Nanobody variants against the divalent-cation tolerance protein CutA

The target was CutA from Hyphomicrobiales: MQQNDKPVFIYSTFPSKESAEGAGGRLVDQGLAACVNILPGMTSIYIWEGKRHQDSEVVMIVKTTAGLADRVIAEARRMHPYDNPALVVLPLAGGSAPFLDWIRQQTREPQTP

The starting nanobody, numbered sequentially rather than by an antibody scheme, was: QVQLVESGGGLVQAGGSLKVSCAASGRTSGINLMAWFRQAPGKEREFVSGILKNGFSFYADSVKGRFTISRDNTKNTVSLQMDSLKPEDTAVYYCAAQEKKYHGGGWTEESFYWGQGTQVTVSS

Backbone model:
């Protein structure tokens, strides 16, 4: 069993619920994610080009494995309205064994046709 | 400096189909997202569907499975095929376009270029 089977989360942010659902749904359909969580009501505050911004956005959390993380990031970037979206891997210190096993079972590398 | 012109609206009976189209002109090279919004009488404008320049599309829950968005980058057009129409789909449909953003900035009215709208009426 390779260590790349280890479950990880990927944290991302999107401009709207619908854009997150589009990308997240595709990741699940491709088997790259066991599930995604989409959390509305996030306020983003940041400085960009010398100006302070405050925007309403959504958070997307992807549940996948370490071995698929780079593929998930690449696909999520392709489906993202932003050029440089937040896409960061969150390692897991542990968790419920049945849930972690479920993540591994629901995720598989896509088969080449 | 982007102009959006909608066409194809009209009156249709419930269960019917209709296609609306939108042509973009002007400085269109920076446009990534093209989208449809709609506004029913007495309601706020709401998102219907969007499509990115690379063809990736997404939909509001209320229209999934019934509406299909498509885009022709050569003609700078976006279309919305609306099937299984319901009286609740009656609204003015607005074409919208947005320049590609590096990061941040949710979707507000100020973040889009807007067309003048086309009326879609679904009778029972």
């Amino acid at each position: 069993m390779q260590q790349n089977d280890k479950p990880v989360f990927i944290y991302s942010t999107f401009p709207s619920k619908e854009s997150a659902e589009g990308a997240g749904g595709r990741l699940v359909d491709q088997g790259l994610a066991a599930c995604v969580n989409i959390l509305p009501g996030m306020t983003s505050i940041y400085i960009w080009e010398g100006k302070r911004h405050q925007d309403s956005e959504v958070v997307m959390i992807v549940k996948t494995t370490a071995g698929l993380a780079d593929r998930v990031i690449a696909e999520a970037r392709r489906m993202h309205p932003y050029d440089n979206p937040a896409l960061v891997v969150l390692p897991l210190a542990g968790g419920s064994a049945p849930f972690l096993d479920w993540i591994r079972q629901q995720t598989r590398e896509p088969q080449t046709p | 400096q982007v102009q959006l012109v909608e066409s194809g609206g009209g009156l249709v009976q419930a269960g019917g189909s209709l296609k609306v189209s939108c042509a973009a002109s002007g400085r269109t090279s920076g446009i990534n997202l093209m989208a449809w919004f709609r506004q029913a009488p007495g309601k706020e404008r709401e998102f219907v569907s969007g499509i990115l320049k690379n063809g990736f599309s997404f939909y509001a829950d209320s229209v999934k499975g019934r509406f299909t968005i498509s885009r022709d980058n050569t003609k700078n057009t976006v279309s919305l095929q609306m099937d299984s129409l319901k009286p609740e789909d009656t609204a003015v449909y607005y074409c919208a376009a947005q320049e590609k953003k590096y990061h941040g900035g949710g979707w507000t009215e100020e973040s889009f270029y807007w067309g003048q709208g086309t009326q879609v009426t679904v009778s029972s």

All structures and binding effects described here were predicted by computation, and none was measured in a laboratory.

The first variant was H103F, in the nanobody's CDR3, where the histidine lay against the target's Y46 and W48. Computed binding went up, and this variant became the current lead. The phenylalanine touched the same residues, so the gain probably came from a less polar ring that better suited these aromatic neighbours.

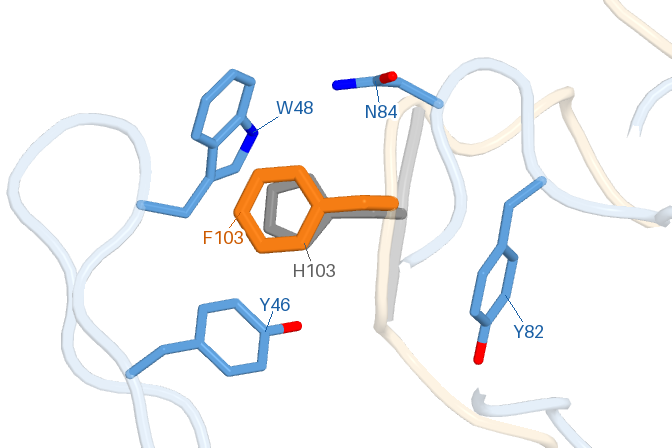
H103F is shown with target Y46, W48, Y82 and N84, with the old side chain in gray, the new one in orange and the target's residues in blue. In every panel, a dashed line is a polar contact in that particular model; only those that persist from model to model count as bonds in the text.

N54L replaced a CDR2 asparagine that hydrogen-bonded to the backbone of target R78. It came out behind the current lead in the prediction. Leucine only grazed R78, although binder L52 gained contact with target H80. Losing the hydrogen bond, which a leucine side chain cannot make, likely contributed.

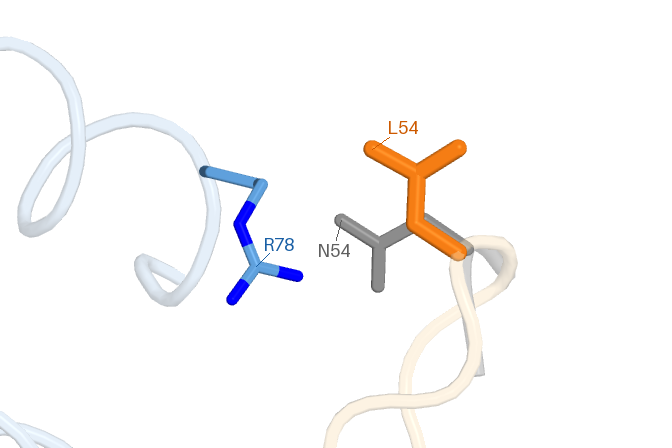
N54L is shown beside target R78.

In CDR3, G104V replaced a glycine whose backbone hydrogen-bonded to target Y82. Computed binding went down. Valine rested against target Y46, while binder F103 lost its contact with that residue and binder G105 traded its backbone bonds to target Y46 and D55 for one to Y82. The branched side chain seemed to displace its loop neighbours.

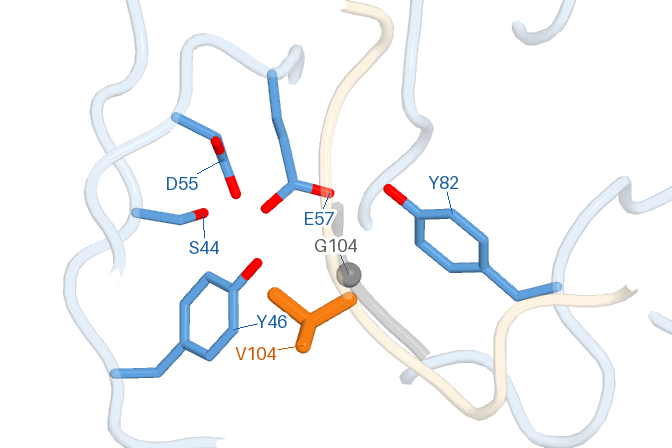
G104V is shown with target Y46, D55 and Y82.

F103V exchanged the CDR3 ring lying against target Y46 and W48 for a small, branched side chain. The prediction put it behind the current lead. Valine still reached both residues, but backbone bonding to target Y82 moved from binder G104 and G106 to G105. Hydrophobicity alone was apparently no substitute for a broad, flat ring.

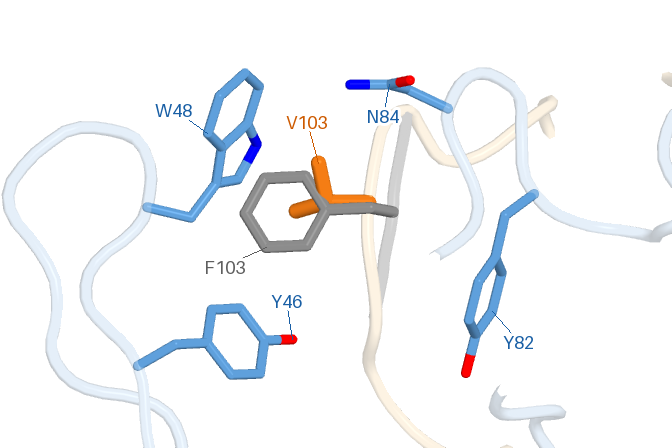
F103V is shown with target Y46, W48, Y82 and N84.

G106S added a side chain to a CDR3 glycine whose backbone bonded to target Y82. Computed binding stayed about level, and the replacement was not kept. Serine touched target S56, and binder G105 took over the bond to Y82, which may have made for an even trade.

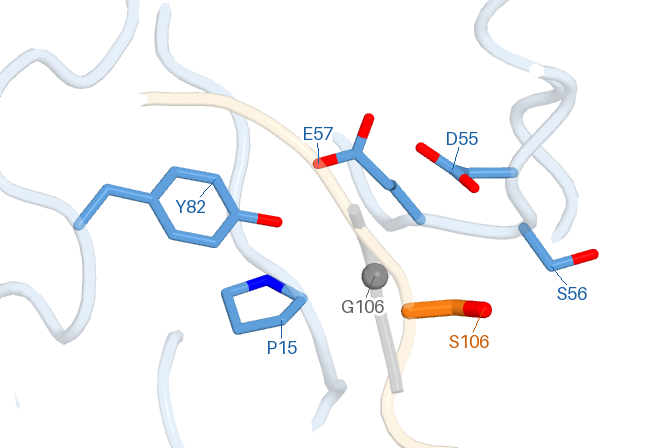
G106S is shown near target D55, S56, E57 and Y82.

K101I altered a CDR3 residue joined to target D83 by a hydrogen bond between their backbones. It came out roughly even with the current lead in the prediction, so lysine stayed. Isoleucine preserved that bond and leaned on target Y82, while binder G104 lost its bond to Y82. The position probably contributed mainly through its backbone.

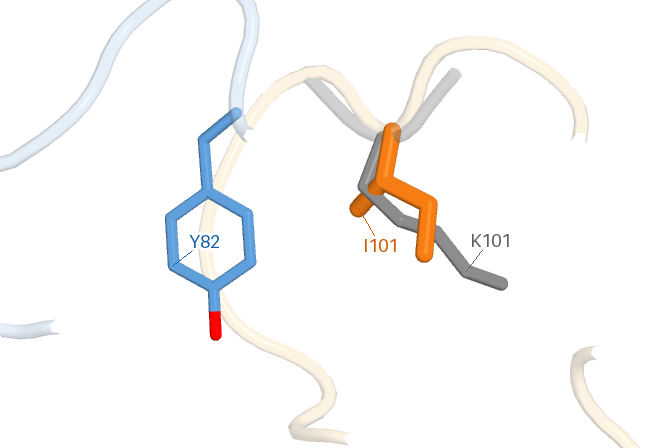
K101I is shown beside target Y82.

In CDR2, L52F enlarged a leucine that sat against target M79 and P81. There was little change in computed binding, and leucine was retained. Phenylalanine kept those contacts and added target H80, while binder F56 reached target R26. The site appeared to accept a larger hydrophobic group without rewarding it.

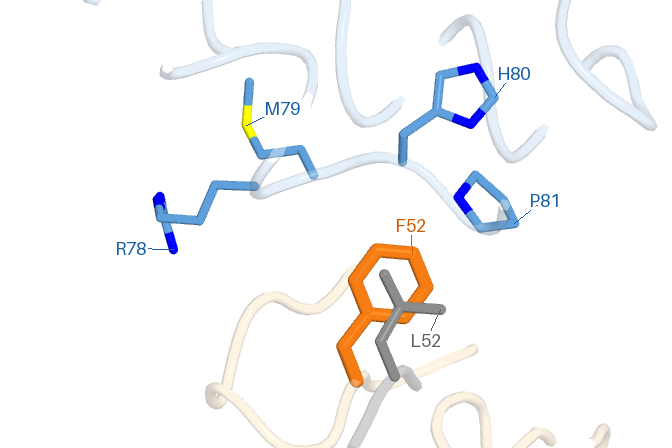
L52F is shown with target R78, M79, H80 and P81.

L52V shortened the same leucine at its contact with target M79 and P81. Computed binding went down sharply. Valine made only glancing contact with the target stretch from R78 to P81. It was probably too short to reach a nonpolar surface that both leucine and phenylalanine covered.

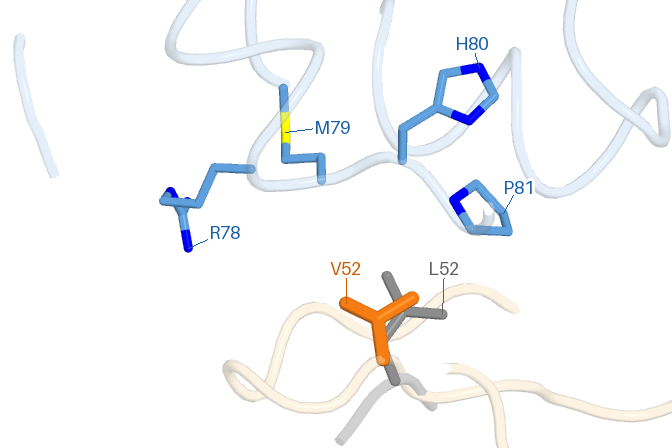
L52V is shown with target R78, M79, H80 and P81.

Y59K replaced a CDR2 tyrosine that only brushed target E18. The prediction was essentially unchanged, and the variant was set aside. Lysine had equally little contact with E18 and formed no salt bridge, suggesting that the position was too peripheral for an opposite charge to help.

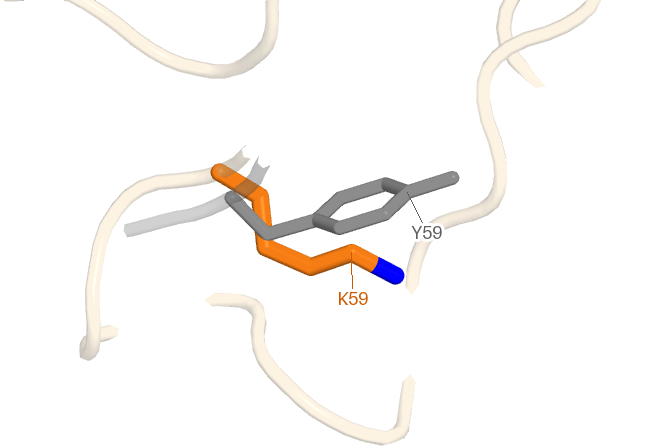
Y59K is shown with no target residue close enough to be drawn.

F103E put a carboxylate where the CDR3 phenylalanine met target Y46 and W48. This variant fell behind in the prediction. Glutamate lost both contacts and only skimmed target Y82 and N84. Backbone bonds from binder G104 to target Y82 and from binder G105 to target D55 also disappeared. A charged group, costly to remove from water, was likely a poor match for this aromatic patch.

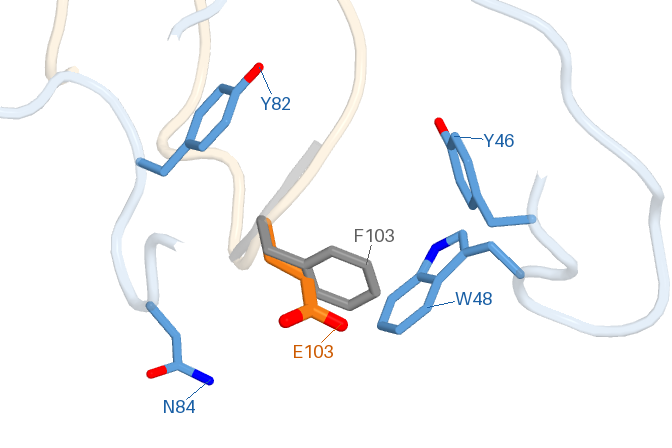
F103E is shown with target Y46, W48, Y82 and N84.

F56H changed the CDR2 ring that covered G22, A23 and M79 on the target's helices. Computed binding dropped. Histidine held on to G22 and M79 but lost A23. Glycine and alanine leave a shallow, nonpolar surface on a helix, which the smaller, more polar ring probably covered less well.

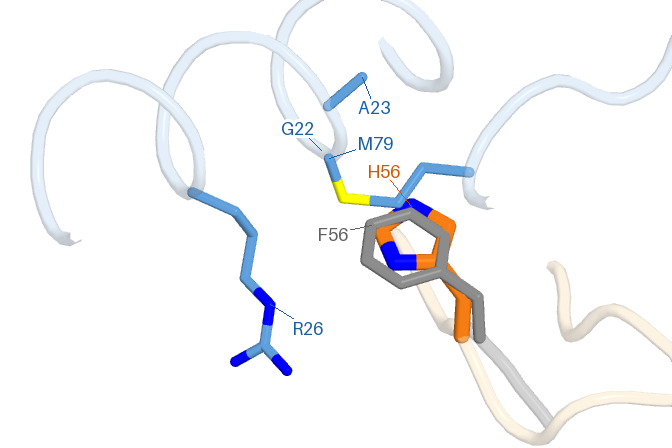
F56H is shown with target G22, A23, R26 and M79.

G105H replaced a CDR3 glycine whose backbone bonded to target Y46 and D55. It finished about level with the current lead in the prediction and was not carried forward. The histidine side chain lay against Y46 and hydrogen-bonded to it, while the backbone switched to target Y82. The new interactions may simply have offset those given up.

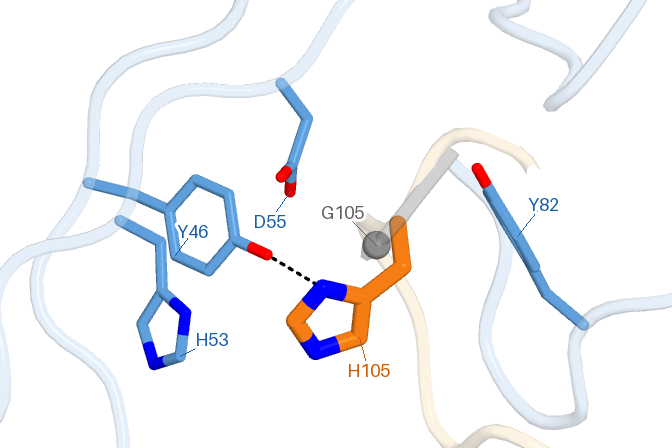
G105H is shown with target Y46, H53, D55 and Y82.

N54Q lengthened the CDR2 amide side chain that bonded to the backbone of target R78. Computed binding went down. Glutamine still made that bond, and binder L52 gained contact with target H80, so the contacts did not explain the result. Possibly the longer, more flexible side chain made the bond at a greater conformational cost.

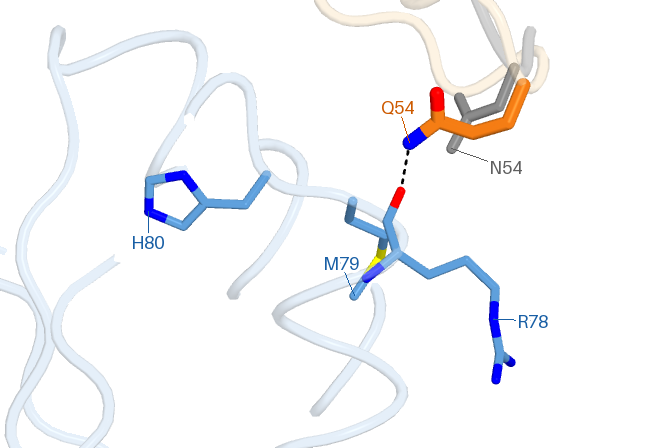
N54Q is shown with target R78, M79 and H80.

W107F reduced the size of a CDR3 aromatic that rested on target P15, S16 and S19. It came out ahead in the prediction, making H103F/W107F the current lead. Phenylalanine kept P15 and S16 and exchanged S19 for target P81, while binder L52 gained target H80. The smaller ring may have fitted better between the prolines, whose rings are good partners for an aromatic face.

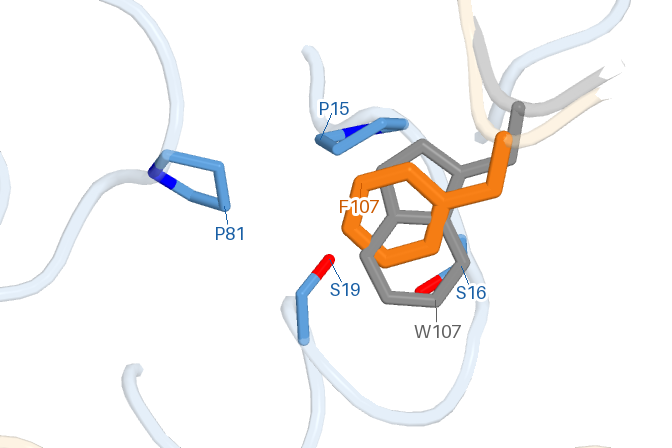
W107F is shown with target P15, S16, S19 and P81.

F56T put a short, polar side chain in place of the CDR2 ring over target G22, A23 and M79. Against the current lead, computed binding fell. Threonine touched only M79, and binder L52 lost target H80. As with histidine, poorer coverage of the helix surface was the likely cause.

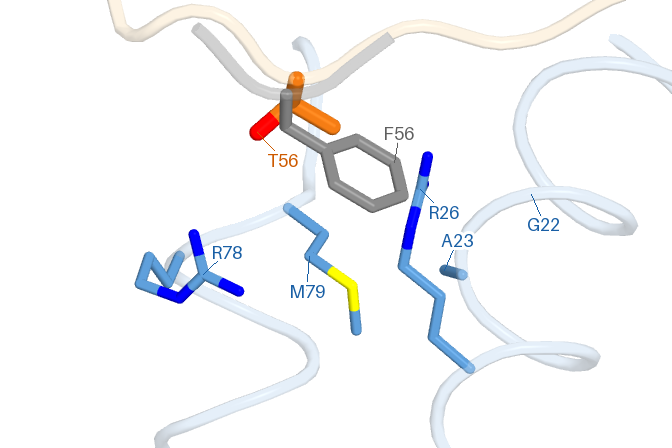
F56T is shown with target G22, A23, R26, R78 and M79.

N54F placed an aromatic ring at the CDR2 position that hydrogen-bonded to the backbone of target R78. It came out far behind in the prediction. Phenylalanine found no consistent contact with the target. It could not supply the bond, and its bulk probably suited the site poorly.

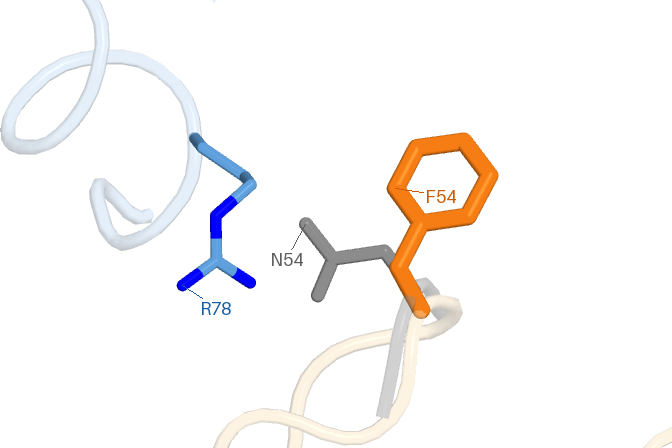
N54F is shown beside target R78.

The best design overall was H103F/W107F, which came out far ahead of the starting nanobody in the prediction and had a confidently modelled interface. Its sequence was: QVQLVESGGGLVQAGGSLKVSCAASGRTSGINLMAWFRQAPGKEREFVSGILKNGFSFYADSVKGRFTISRDNTKNTVSLQMDSLKPEDTAVYYCAAQEKKYFGGGFTEESFYWGQGTQVTVSS

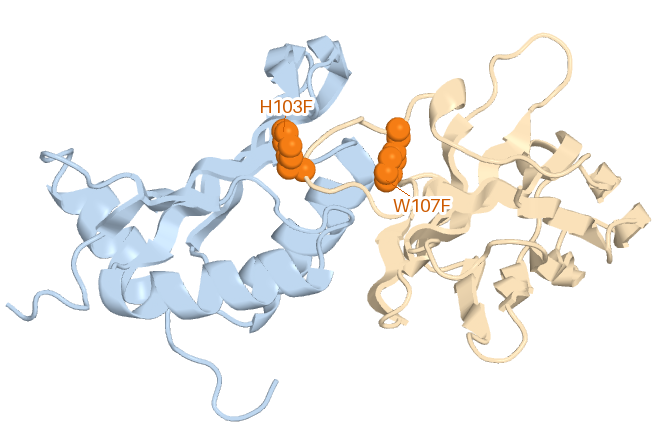
The final complex is shown with the target in pale blue, the binder in pale orange and the side chains changed by H103F/W107F as orange spheres.

Against CutA, the predictions favored hydrophobic side chains matched in size and shape to each patch. In CDR3, that meant phenylalanine at binder position 103, against target Y46 and W48, and at 107, against target P15, S16 and P81. In CDR2, they favored phenylalanine at 56 over target G22, A23 and M79, a hydrophobic residue with at least leucine's reach at 52 beside target M79 and P81, and asparagine at 54 for the backbone of target R78.

The modelled interface also rested on target D83 and N84. Binder K100 formed a salt bridge with D83, and binder K101 and Y102 bonded to this loop through their backbones. Elsewhere, binder F47 and F58 touched target E18, and binder D61 and K64 formed salt bridges with target K17 and E21, respectively. Of these binder positions only 101 was varied, so the preferences of the others remained untested.

The predictions argued against shortening binder residue 52, using smaller or more polar side chains at 56 or 103, putting hydrophobic or longer ones at 54, and replacing G104 with valine. The replacements tried at 59, 101, 105 and 106 were tolerated without a computed gain, even where they made new contacts.